Scientist: The starting design is a nanobody against a DUF3850 domain-containing protein from Vibrionaceae.

Target: MNNFTLHEVKIQSVHFTEILAGRKTHEVRLNDRNYQVGDCLNLKEIDDNGDYTGQEMNSQITHVLEGGQYGLAEGWCVLSLANTTPMQGIRLIGYLRDRLQENCDCTEAAYPLIEKAGCTTDDAKRTVEAGRCWVDEANHFLKKIGEGVA

Nanobody: QVQLQQSGGGLVQAGGSLRLSCAASGRTLSTYLVGWFRQAPGKEREFVGGINFFRNYFTYADSVRGRFTISRDDAKATVYLQMNSLKPEDTAVYYCATALREGPVPDAENYEIWGQGTQVTVSS

How does it sit?

Colleague: All structures and binding outcomes here are computed, not measured. Numbering is sequential along each chain. In CDR2, F54 rests on the target's helical Q88 and L92, N56 on its R91, and Y57 on its L20 and Q55. The nanobody's F58 and Y60 form backbone hydrogen bonds with the target's strand at E56 and G54. In CDR1, S30 meets the target's Y95 and D98.

Scientist: Does binding get worse or better with N56Y+L100W?

Colleague: Worse, most likely. Nanobody N56 lay against the target's R91, while L100 in CDR3 only grazed its Y95. Two bulky rings may be hard to accommodate, but the variant has no reliable pose to confirm that.

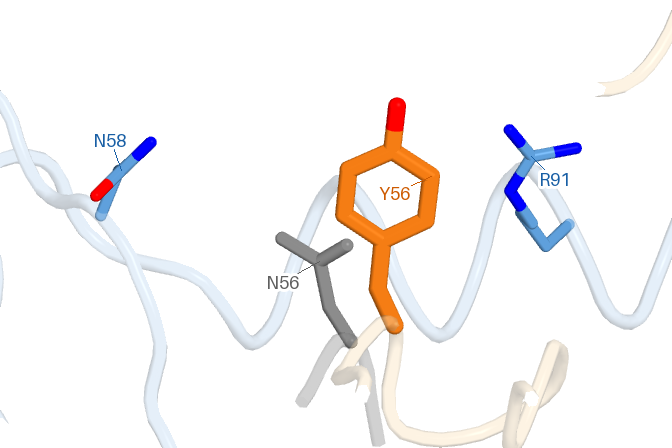
N56Y near target N58 and R91, with the old side chain gray, the new one orange and target residues blue. Here and below, any dashes link polar atoms that lie close in one sampled model; the discussion ignores those that don't recur across predictions.

Scientist: Does S30D+N56R hold on as well as the starting design?

Colleague: No, it is predicted to hold less well, and its placement is uncertain. Nanobody S30 hydrogen-bonded to the backbone of target Y95. Aspartate there could repel the target's D98, as could arginine at 56 its R91.

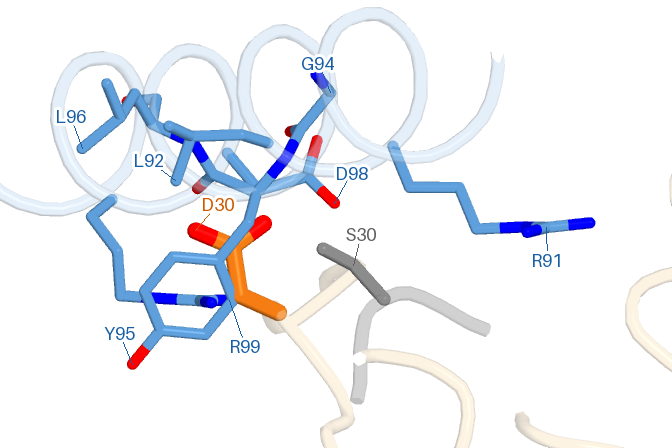
S30D, laid onto the earlier pose, near target Y95, D98 and R99.

Scientist: Would F53L+F54L+Y57L be a gain or a loss?

Colleague: A predicted gain, making it the incumbent, our best so far. Position 54 shifts from the target's Q88 and L92 to its R91, L92 and Y95. Position 57 keeps target Q55 and trades L20 for F16, while 53 loses a backbone hydrogen bond to target R91. Leucines may fit these greasy patches better than rings, though the changes share the credit.

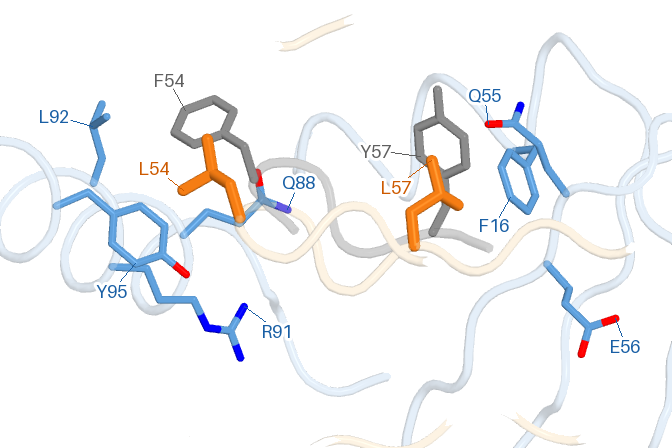
Y57L and F54L among target F16, Q55, R91, L92 and Y95.

Scientist: Is T31K+L54G+F58P worse or better?

Colleague: Far worse, most likely, with no dependable pose. Glycine removes the side chain resting on the target's helix, and proline lacks the backbone NH that F58 can offer target E56. Lysine at 31 could also repel the target's nearby R99.

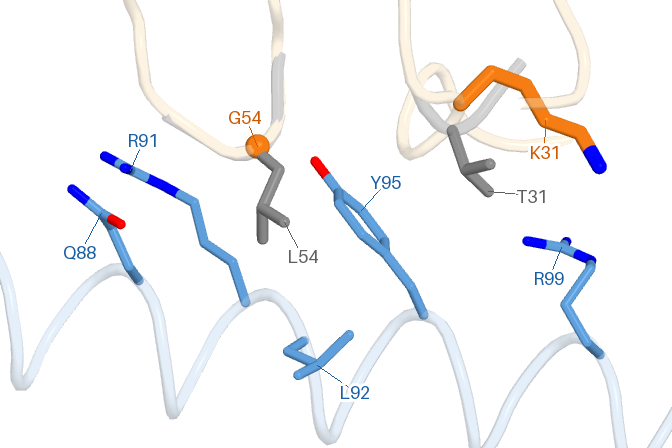
L54G and T31K, laid onto the earlier pose, near target L92, Y95 and R99.

Scientist: Does R55T+N56R+L57R hold on as well as the incumbent?

Colleague: No, far less well in the prediction, and it finds no clear position. Nanobody R55 lay against target Q88. The new arginines would put positive charge beside the target's R91 and on its hydrophobic F16, both plausibly costly.

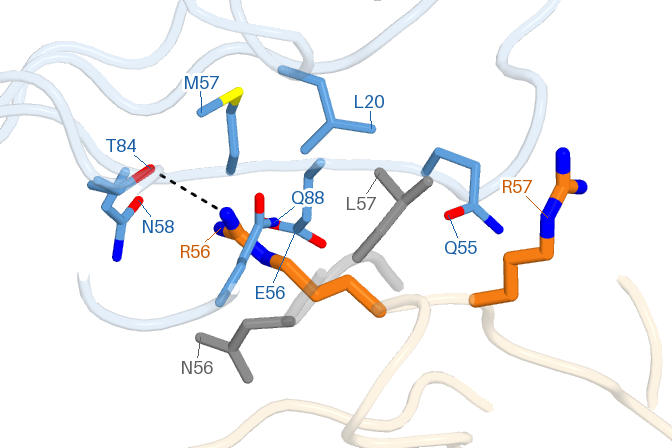
N56R and L57R near target L20, Q55, E56 and N58.

Scientist: Gain or loss for L29R+R101E?

Colleague: A large predicted loss. Neither nanobody residue steadily touched the target, and the variant's pose is unreliable, so contacts don't explain it.

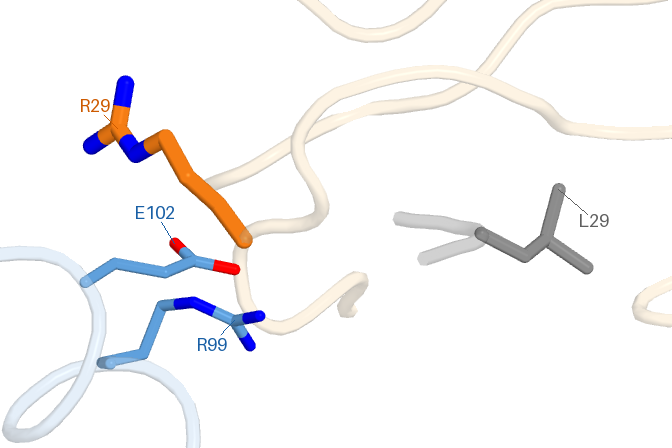
L29R, laid onto the earlier pose, near target R99 and E102.

Scientist: Does N56D+L100T make binding worse or better?

Colleague: Better, most likely, and it becomes the incumbent. Where asparagine simply touched the target's R91, aspartate forms a salt bridge with it. Nanobody position 100 has no steady contact before or after, so the charge pair is the likelier cause, though it isn't isolated.

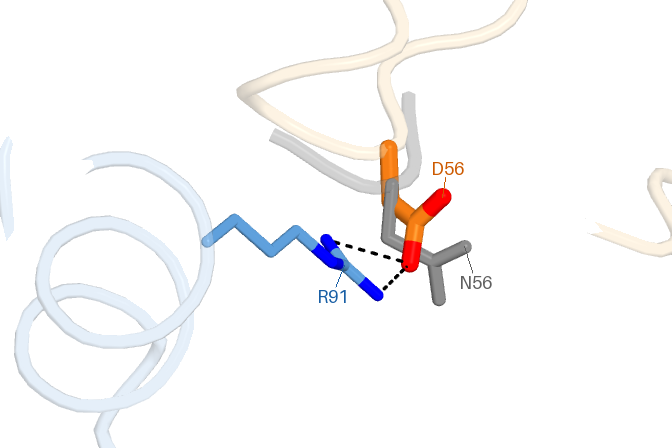
N56D beside target R91.

Scientist: Does L54D+L57H+F58K keep the same hold?

Colleague: No, its predicted hold is far weaker, with no settled pose. In the incumbent, L54 covers the target's Q88, R91 and L92, and L57 its F16, L20 and Q55. Polar replacements probably suit those largely greasy surfaces poorly. Lysine at 58 could still make the backbone bond, so its role is unclear.

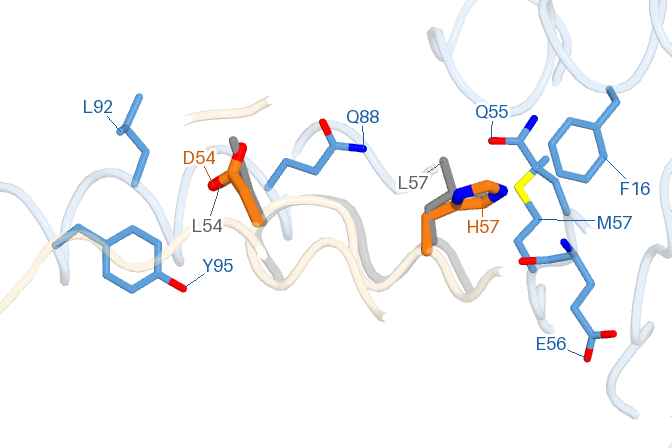
L57H and L54D, laid onto the earlier pose, near target F16, Q55 and L92.

Scientist: Would L54W+R55S be a gain or a loss?

Colleague: A large loss, by prediction, and no trustworthy pose emerges. Tryptophan may be too big for leucine's place on the target's helix, and serine is probably too short to keep R55's hydrogen bond to target Q88.

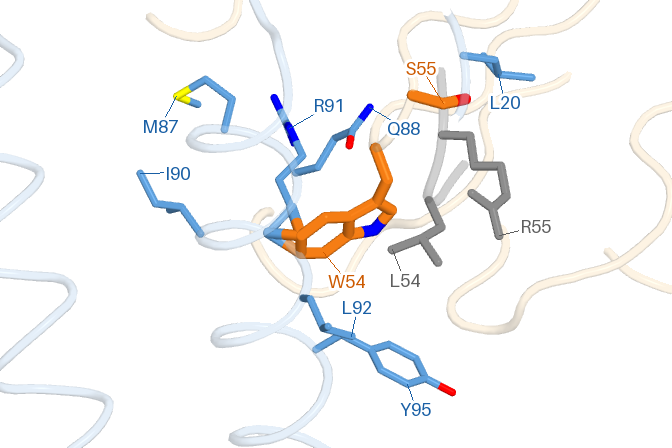
L54W and R55S near target L20, Q88, R91 and L92.

Scientist: Worse or better with Y32F+R55H?

Colleague: Most likely neither, so the incumbent stays. Nanobody Y32 skimmed target L92, whereas phenylalanine rests on target Y95. Histidine at 55 keeps the hydrogen bond to target Q88 and reaches L20, suggesting that arginine isn't essential there.

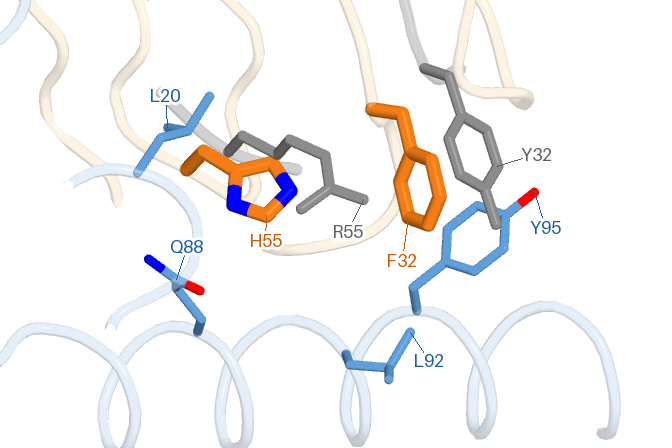
R55H and Y32F near target L20, Q88, L92 and Y95.

Scientist: Does L29R+E112D hold on as well as the incumbent?

Colleague: Yes, and even better in the prediction, so it takes over. Leucine 29 had no steady contact, but arginine lies against the target's D98 and E102, forming a salt bridge with E102. Nanobody S30 also gains contacts with target Y95 and D98, while 112 stays out of contact. The earlier loss with L29R may therefore reflect R101E or the different background.

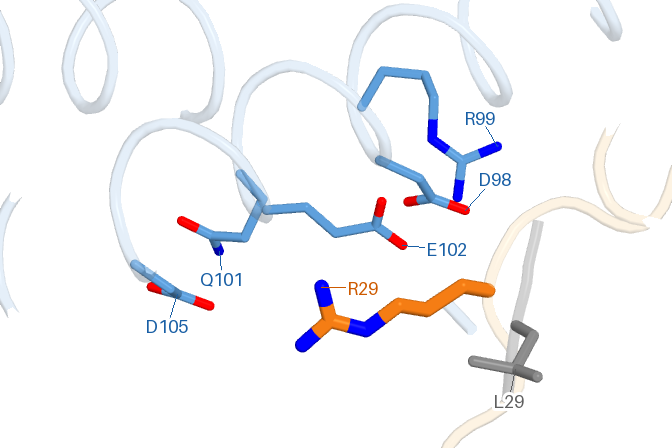
L29R, with the old binder laid onto the new pose, near target D98 and E102.

Scientist: Is R27N+S30T+Y32A a gain or a loss?

Colleague: A large predicted loss, leaving the placement unresolved. Nanobody S30 hydrogen-bonded to target D98, and both it and Y32 rested on target Y95. Threonine's extra methyl might crowd that spot, and alanine removes the ring. Nanobody R27 had no steady contact to lose.

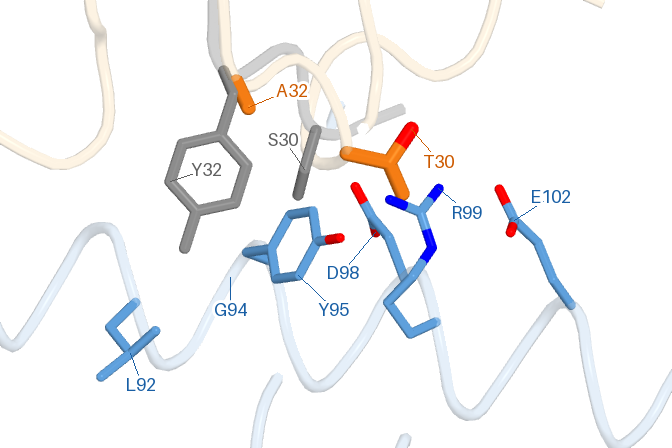
S30T and Y32A, laid onto the earlier pose, near target Y95 and D98.

Scientist: Does binding get worse or better with R29L+L54F+D56N?

Colleague: Far worse, most likely, with no convincing pose. These reversions remove the charges that paired with the target's E102 and R91, and return a ring to 54. Losing both salt bridges is a plausible cause, although all three residues were tolerated in the starting design.

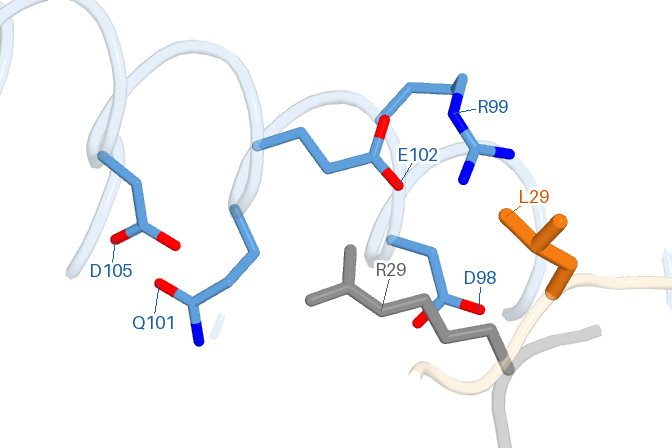
R29L near target D98 and E102.

Scientist: Does L54W+R55M+L57Y hold on as well?

Colleague: No, far less well, the prediction says, and its position is uncertain. Nanobody R55 only brushed the target's L20 and Q88, so I suspect the rings replacing the leucines, which sat against target L92 and F16.

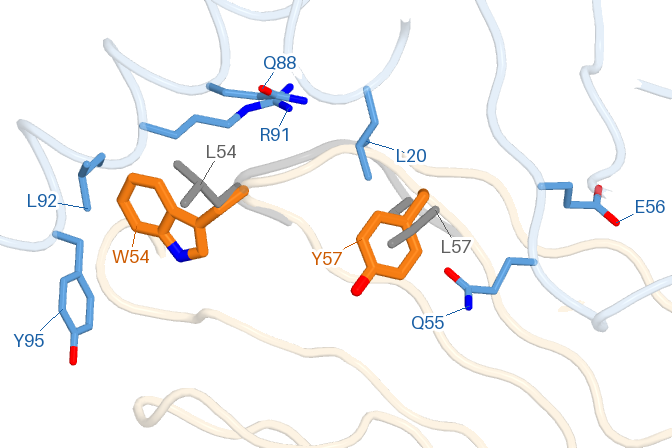
L54W and L57Y near target L20, Q55, R91 and L92.

Scientist: Would T31N+L54I+T59V be a gain or a loss?

Colleague: A predicted gain, and it is carried forward. Isoleucine 54 covers the target's R91, L92 and Y95, giving up leucine's Q88 contact and backbone bond to R91. Asparagine 31 newly grazes target Y95, and 59 still only skims target G54 and Q55. Nanobody S30 exchanges its backbone bond to target D98 for one to R99 and leaves Y95. Isoleucine's shape may help, but no single change can be credited.

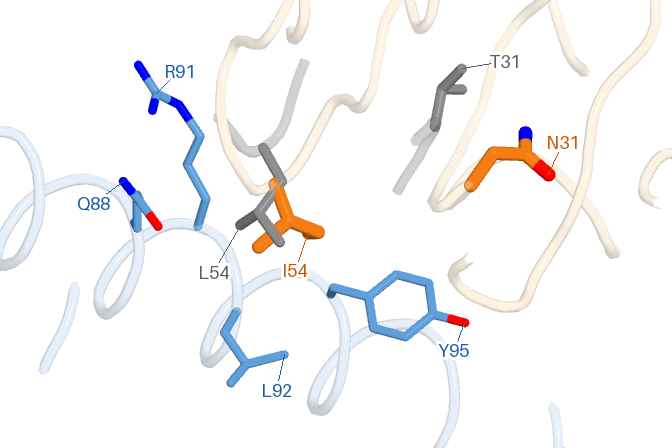
L54I and T31N near target Q88, R91, L92 and Y95.

Scientist: Which design is best overall?

Colleague: That last variant, which is predicted to bind far better than the start and has a confidently modelled interface. It carries L29R+T31N+F53L+F54I+N56D+Y57L+T59V+L100T+E112D.

Final nanobody: QVQLQQSGGGLVQAGGSLRLSCAASGRTRSNYLVGWFRQAPGKEREFVGGINLIRDLFVYADSVRGRFTISRDDAKATVYLQMNSLKPEDTAVYYCATATREGPVPDAENYDIWGQGTQVTVSS

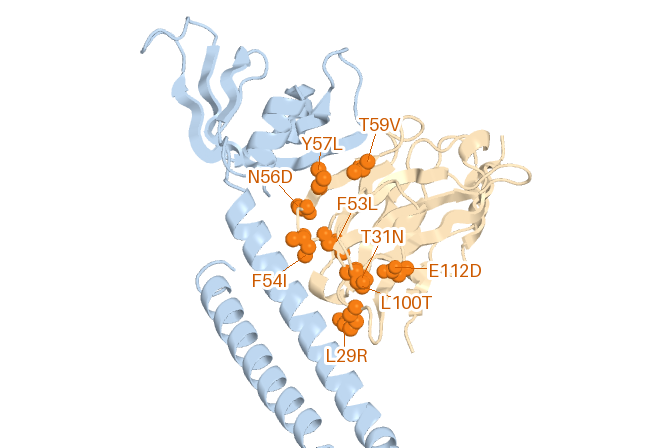
The final complex, target pale blue and nanobody pale orange, with side chains that differ from the start as orange spheres.

Scientist: So what does this target want from a binder?

Colleague: The predictions favor medium-sized aliphatic side chains in CDR2: isoleucine or leucine at 54 against the target's R91, L92 and Y95, and leucine at 57 against its F16, L20 and Q55. They favor aspartate at 56 beside target R91. Arginine at 29 comes with a gain when it reaches target E102, though that bridge is not evident in the final model.

The better designs also keep the backbone pairing of nanobody 58 and 60 with the target's strand, serine at 30 by target D98, and an aromatic ring at 32, finally resting on target Y95. Position 55 accepts arginine or histidine.

The predictions disfavor glycine, aspartate or tryptophan at 54, arginine or tyrosine at 56, polar or aromatic replacements for leucine 57, and proline at 58. Since every change comes with others, these preferences remain inferences.